Editing a nanobody against the toxin RelE

The target was the addiction module toxin RelE from the Parcubacteria group: MQEWQVEFTGEAENGLAKFGRPIRRRIIDRLDWLAKNFNDATPLPLGGDWKGFFKLRIGNWRALYKIEFQRRIITVHYIDIRDKIYRRRK

The starting nanobody, numbered sequentially along its chain, was: QVQLQESGGGLVQAGGSLRLSCAASGTISNSYFMGWYRQAPGKEREFVATILGETVILYADSVKGRFTISRDNAKNTVYLQMNSLKPEDTAVYYCAVNSFSGGWNQPNNLYWGQGTQVTVSS

Backbone model:
């Protein structure tokens, strides 16, 4: 049985690399939880300019992701604080 | 102490495939990642692929779509399936693990294997 896996875009990877170790670990642990529980999760869709994306809450941080059902891959596009992440240009 | 044993390297023609394995033995507790790095002659060791935690995967841009990393948690073994190999992939491939320190981009803080040679001929 293929498990869900998490991958990153270049921008999300760069964002992850800039966090300090405790925050980076918290983000990775939360993404692990998402992948392990994805079959039972209810993804939180975004609308408007963010249509097609889903959000994962990580304390005051948000991860915005897309889902590839055929490959069972969760692709993280952005990780930032709650107030900043929705101000990104397309 | 942690010991890492890579295997699966060899000589292959461009366009071919190889599967590398890295078995970890000794005391390993709560490793945050197991991954692969490579070093070509005259170059610095560079990141290839890693698994962070259990399900979070990172690839270097140069190998995305061609290489696949996987892990067998029961055997403390990580694999690197390398498809569509190019001469530029020629290098010694090293397995690495990190228990809690540093990120995947800080190779000086890793436990390293002895390496396995991959040679891709045109």
């Amino acid at each position: 049985m293929q498990e869900w896996q998490v991958e990153f875009t270049g921008e999300a990877e760069n964002g992850l690399a800039k966090f300090g170790r405790p925050i980076r670990r918290r983000i990775i642990d939360r993404l692990d939880w998402l992948a392990k529980n994805f079959n039972d999760a209810t993804p939180l869709p975004l609308g408007g300019d963010w249509k097609g994306f889903f959000k994962l809450r990580i304390g005051n941080w948000r991860a915005l992701y897309k889902i590839e059902f055929q490959r069972r891959i969760i692709t993280v596009h952005y990780i930032d604080i709650r107030d900043k992440i929705y101000r990104r240009r397309k | 102490q942690v010991q890492l044993q890579e295997s699966g390297g060899g000589l292959v023609q461009a366009g071919g495939s190889l599967r590398l394995s890295c078995a970890a033995s000794g005391t390993i507790s709560n490793s945050y990642f197991m991954g692969w790095y490579r070093q070509a002659p005259g170059k610095e060791r560079e990141f290839v692929a890693t698994i962070l935690g259990e399900t979070v995967i990172l690839y270097a841009d140069s190998v995305k779509g061609r290489f696949t990393i996987s892990r067998d948690n029961a055997k403390n073994t990580v694999y690197l399936q390398m498809n569509s190999l190019k001469p530029e992939d020629t290098a010694v491939y090293y397995c690495a693990v990190n228990s809690f320190s540093g990120g995947w981009n800080q190779p000086n803080n890793l436990y390293w294997g002895q390496g396995t040679q991959v040679t891709v001929s045109s």

All structures and outcomes here are computational: a prediction, not an assay, decided each verdict.

1. Once V56F was in the sequence, predicted affinity was far lower than for the starting design, which remained the template (the best design so far). Val56, in the binder's CDR2 loop, had nestled among the target's Val6, Phe8, Ile28 and Leu31. With phenylalanine there, no reliable pose emerged, suggesting that this hydrophobic pocket had too little room for an aromatic ring.

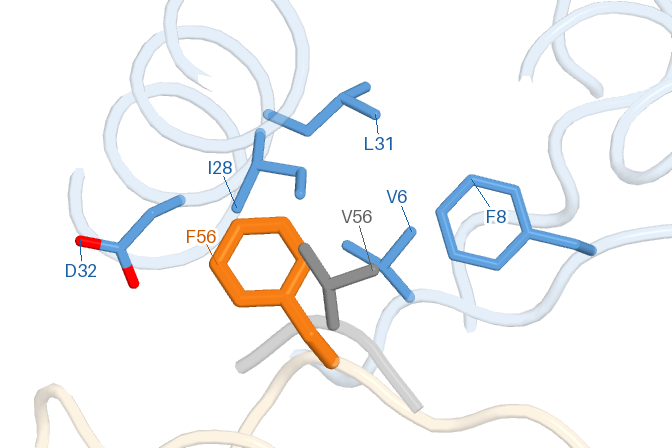
V56F beside target Val6, Phe8, Ile28, Leu31 and Asp32, with the old side chain gray, the new one orange and the target's residues blue. The close-ups each come from a single predicted structure, whose polar contacts are dashed; the description keeps to bonds found in a majority of the models.

2. Consider G102T in CDR3, which left predicted binding about where it was. The binder's Gly102 had only grazed target Arg24, whereas threonine rested against target Arg21. Elsewhere, binder Glu54 lost its salt bridge to target Lys36 and moved its backbone hydrogen bond from target Asp32 to Gln5. These shifts brought no net benefit, and the template was kept.

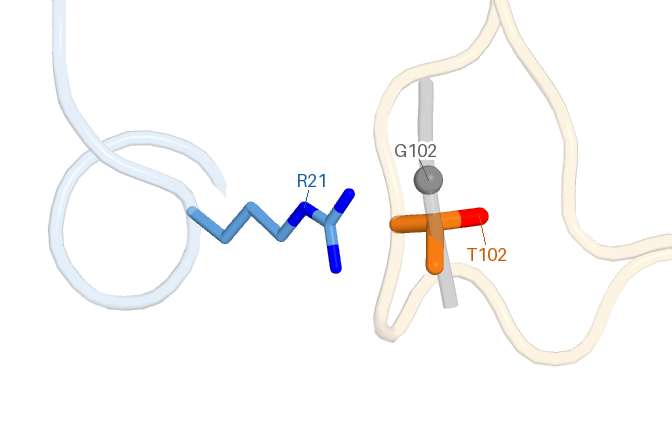
G102T with target Arg21.

3. E54D yielded a binder predicted to grip the target less firmly than the template did. Glu54, in CDR2, had made a backbone hydrogen bond to target Asp32 and a salt bridge to target Lys36. Aspartate kept the charge on a shorter side chain, but the variant could not be placed with confidence and was dropped. Variant 2 had lost that bridge harmlessly, so its loss alone was an unlikely explanation.

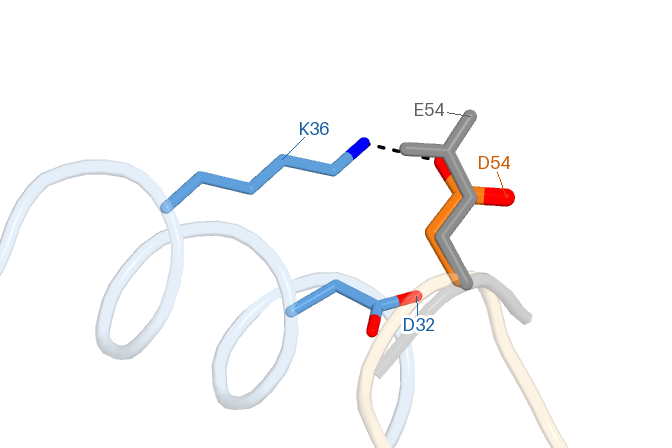
E54D with target Asp32 and Lys36.

4. Here F100D raised predicted binding by a large margin. Phe100, in CDR3, had leaned on target Arg25, while the aspartate formed a salt bridge with target Arg21. This helical stretch of the target carries Arg21, Arg24 and Arg25, so a negative charge probably suited it better than a hydrophobic ring. The variant became the template.

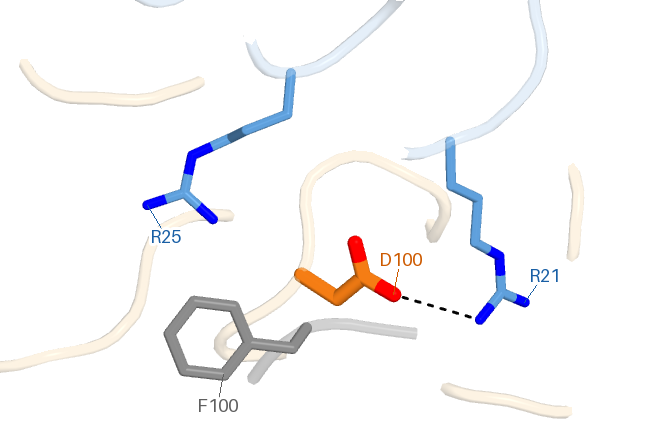
F100D with target Arg21 and Arg25.

5. With T55G and L58Q together in CDR2, expected affinity was far lower. The binder's Thr55 had paired backbone to backbone with target Val6, hydrogen-bonded to target Asp32 and touched target Ala35. Binder Leu58 had lain against target Phe8 and Glu13. Glycine removed a hydroxyl and added flexibility, while glutamine put a polar group where a hydrophobic one had been. No dependable pose remained and neither edit was kept, though their effects could not be separated.

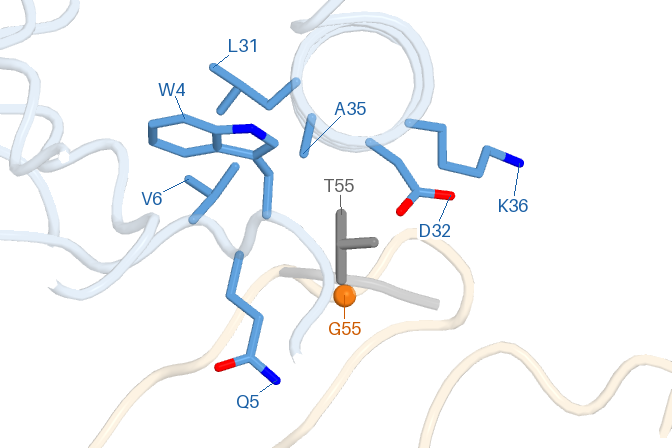
T55G, laid onto the earlier design's pose, with target residues including Val6, Asp32 and Ala35.

6. The next edit, N105R in CDR3, left modelled binding essentially alone. The binder's Asn105 had hardly reached target Arg24, and the arginine formed a salt bridge with target Glu13. A salt bridge can cost as much in lost hydration and side-chain freedom as it returns, which may have happened here. The template did not change.

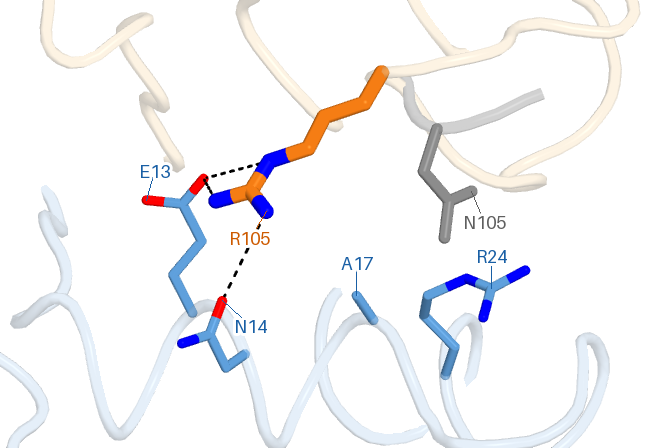
N105R with target Glu13, Asn14, Ala17 and Arg24.

7. V56H gave a binder expected to hold the target far less firmly, and it was discarded. In the template, binder Val56 sat against target Val6, Phe8, Ile28, Leu31 and Asp32. Histidine, like phenylalanine before it, left the model without a trustworthy pose. Both bring a ring into a space that valine appeared to fill, and histidine adds polar atoms that are costly to bury.

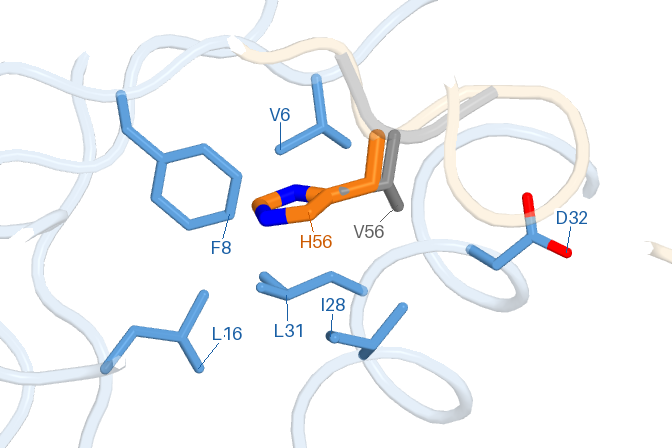
V56H, laid onto the earlier design's pose, with target Val6, Phe8, Leu16, Ile28, Leu31 and Asp32.

8. Here S101W and G102P, neighbours in CDR3, together raised predicted binding. The binder's Ser101 had only brushed the target, whereas tryptophan lay against target Phe8, Leu16, Arg24 and Ile28. Pro102 made no lasting contact, though it may have stiffened the loop. Binder Phe33 also took over from Leu52 against target Ile28, Leu52 shifted to target Asp32, and binder Glu54 moved its backbone hydrogen bond to target Gln5. Covering a hydrophobic patch was a plausible source of the gain, but neither edit was tested alone. Both entered the template.

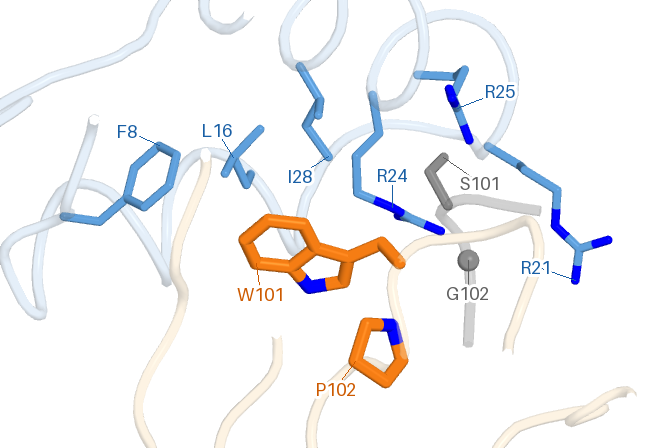
S101W and G102P with target Phe8, Leu16, Arg21, Arg24, Arg25 and Ile28.

9. Once W101Y was in place, computed affinity was lower. Tyrosine lost the binder tryptophan's packing against target Phe8, Leu16, Arg24 and Ile28, and merely skimmed target Glu13. Binder Leu52 also came away from target Asp32. An aromatic ring alone was apparently not enough, and the patch seemed to need the broad surface of an indole. Trp101 stayed in the template.

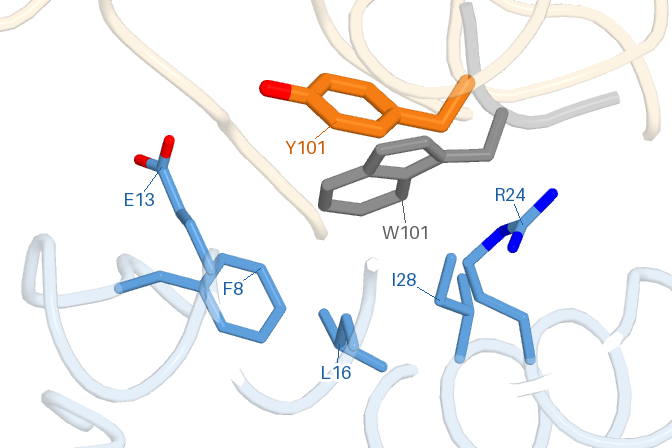
W101Y with target Phe8, Glu13, Leu16, Arg24 and Ile28.

10. Consider V56L, which worsened predicted binding and was not kept. Leucine preserved the binder valine's contacts with target Val6, Phe8, Leu31 and Asp32 and added target Ile28. Two like-charge approaches between the chains also disappeared, although binder Leu52 lost touch with target Asp32. These mostly favorable changes did not explain the decline. Since phenylalanine and histidine had also fared poorly, the site probably preferred valine's compact, beta-branched shape to anything larger.

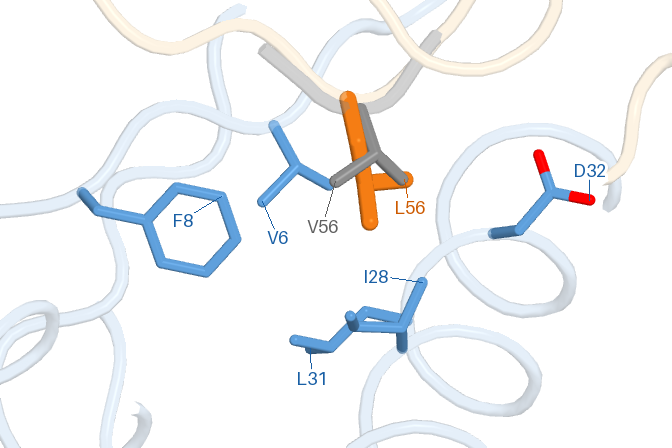
V56L with target Val6, Phe8, Ile28, Leu31 and Asp32.

11. I57T and W101L yielded a binder with a far weaker predicted grip than the template. In CDR2, Thr57 kept the backbone pairing with target Val6 and added a hydrogen bond to that backbone, but lost isoleucine's packing on target Gln5. In CDR3, Leu101 scarcely reached target Arg24 and gave up the tryptophan's other contacts. That loss echoed variant 9, although the threonine may also have contributed. Both edits were set aside.

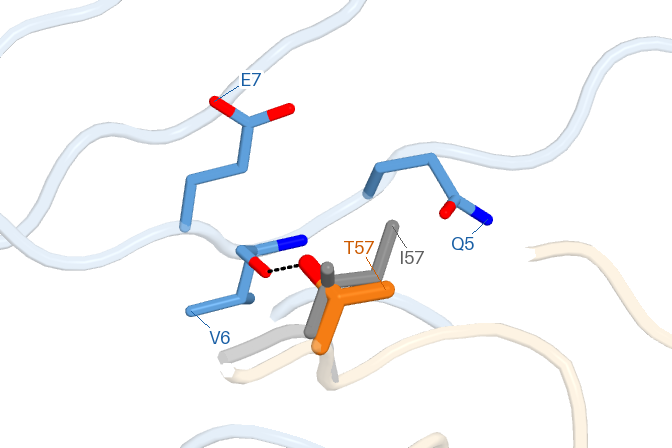
I57T with target Gln5, Val6 and Glu7.

12. Here L58F in CDR2 raised modelled binding. In the template, binder Leu58 touched only target Glu13, while phenylalanine also reached target Phe8, Leu16 and Ile28. Binder Tyr59 gained a contact with target Glu7, and binder Leu52 lost its contact with target Asp32. Unlike position 56, this position seemed to have room for a ring, which could cover more of the target's hydrophobic surface. The variant became the template.

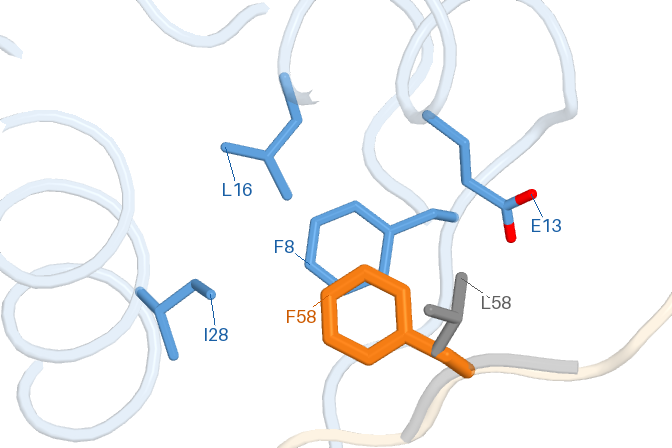
L58F with target Phe8, Glu13, Leu16 and Ile28.

13. With I57F in the sequence, predicted affinity was far lower, and the template stood. Phenylalanine kept the backbone pairing with target Val6 and extended the binder isoleucine's packing from target Gln5 to Val6 and Glu7. Binder Val56 gained target Val6 too. However, binder Tyr59 lost target Glu7, and framework residue Lys64 lost its hydrogen bond to the backbone of target Phe8. The ring may have disturbed the binder's fit along this strand, where a beta-branched isoleucine is a natural choice.

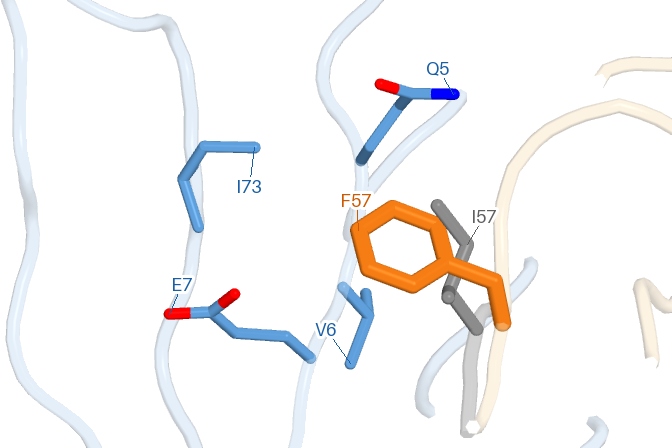
I57F with target Gln5, Val6, Glu7 and Ile73.

14. The CDR1 edit S31A made little difference to expected binding. The binder's Ser31 had hydrogen-bonded to target Arg25 through its backbone, and alanine did the same. A bond made by the main chain does not need the serine hydroxyl, which probably explained the tolerance. The template kept its serine.

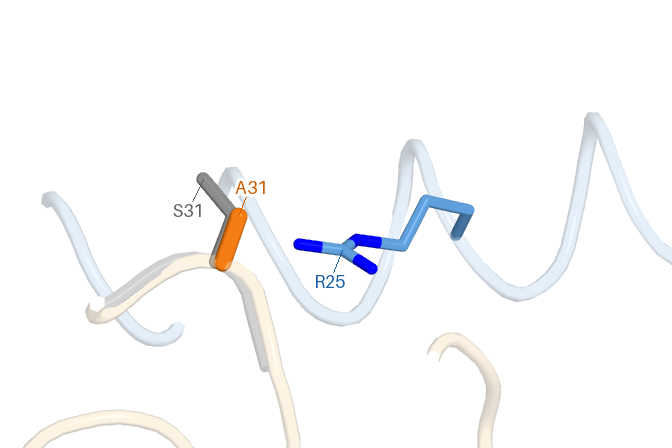
S31A with target Arg25.

15. S99T produced a binder predicted to grip about as firmly as the template. At this CDR3 position, serine and threonine both made a backbone hydrogen bond to target Arg25. The added methyl group found no target contact and seemed to be accommodated without benefit, so the edit was not carried forward.

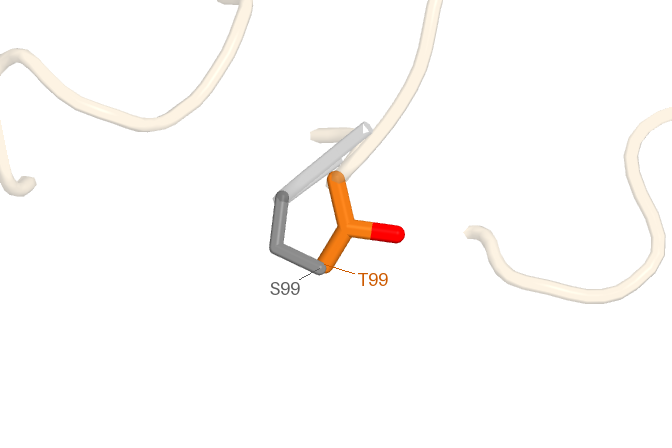
S99T, with no target residue close enough to be drawn.

16. Here F33L and I57D together lowered predicted binding sharply. The binder's Phe33, in CDR1, had rested on target Ile28, while binder Ile57 had packed against target Gln5 and paired with target Val6. The variant had no credible pose and was dropped. Aspartate is a poor strand former and would bring negative charge near target Glu7, while leucine offers less surface than phenylalanine. Either edit could have been responsible.

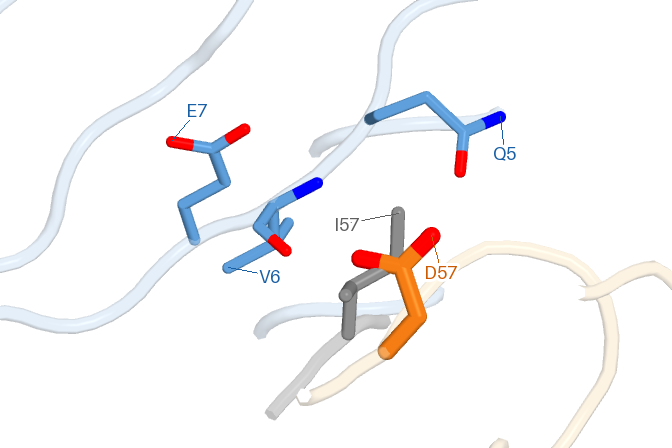
I57D with target Gln5, Val6 and Glu7.

17. Once E54Q was in the sequence, computed affinity was about the same, and the template was retained. Glutamine kept the binder glutamate's backbone hydrogen bond to target Gln5 and added a hydrogen bond to target Glu3, while binder Trp101 lost contact with target Ala17. The negative charge thus appeared dispensable in this template. Alongside E54D, this hinted that length mattered more than charge, though the two edits were made in different templates.

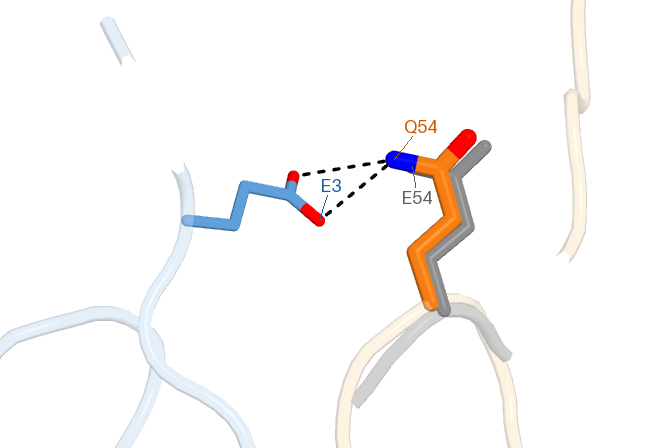
E54Q with target Glu3.

18. Consider D100E, which left predicted binding steady. At this CDR3 position, aspartate and glutamate each packed against target Arg21 and formed a salt bridge with it. The flexible arginine could presumably meet a carboxylate at either length. The template kept Asp100.

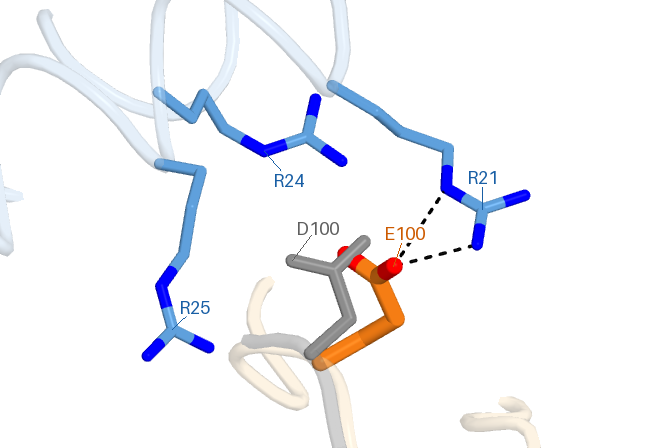
D100E with target Arg21, Arg24 and Arg25.

The best design overall was variant 12, which carried L58F, F100D, S101W and G102P. It had a confidently modelled interface and was predicted to bind far better than the starting nanobody.

Its sequence was: QVQLQESGGGLVQAGGSLRLSCAASGTISNSYFMGWYRQAPGKEREFVATILGETVIFYADSVKGRFTISRDNAKNTVYLQMNSLKPEDTAVYYCAVNSDWPGWNQPNNLYWGQGTQVTVSS

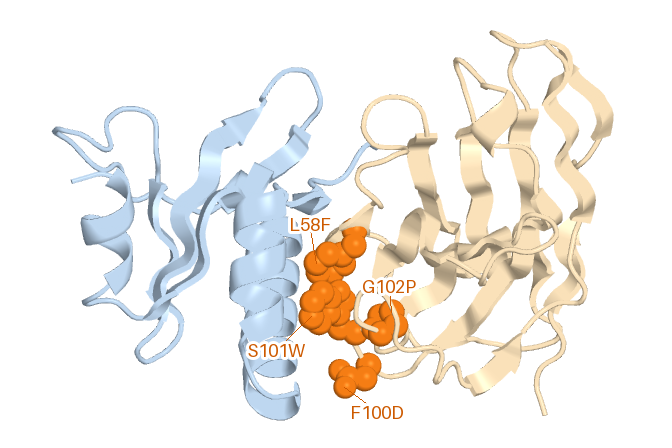
The whole final complex, with the target pale blue, the binder pale orange and the side chains that differ from the start shown as orange spheres.

The predictions favored a binder whose CDR2 ran along the target's strand from Gln5 to Phe8. Binder Thr55 and Ile57 paired with the backbone of target Val6, and Thr55 also hydrogen-bonded to target Asp32. Compact, beta-branched side chains suited this stretch: every larger replacement for binder Val56 did worse, as did every variant that changed Thr55 or Ile57, although only I57F tested either of those two alone.

Large aromatics were favored over the target's hydrophobic patch of Phe8, Leu16 and Ile28, with phenylalanine at binder position 58 and tryptophan at 101, the latter introduced together with Pro102. Binder position 100 did best with a carboxylate of either length facing target Arg21. Binder positions 31 and 99, which held target Arg25 through their backbones, tolerated small changes, and position 54 accepted glutamate or glutamine.

The predictions argued against extra bulk at binder position 56, a phenylalanine at 57, a smaller side chain at 101 and an aspartate at 54. Added contacts did not reliably help, and the favored design combined an undisturbed strand pairing, a well-covered hydrophobic patch and an acidic side chain beside the target's arginines.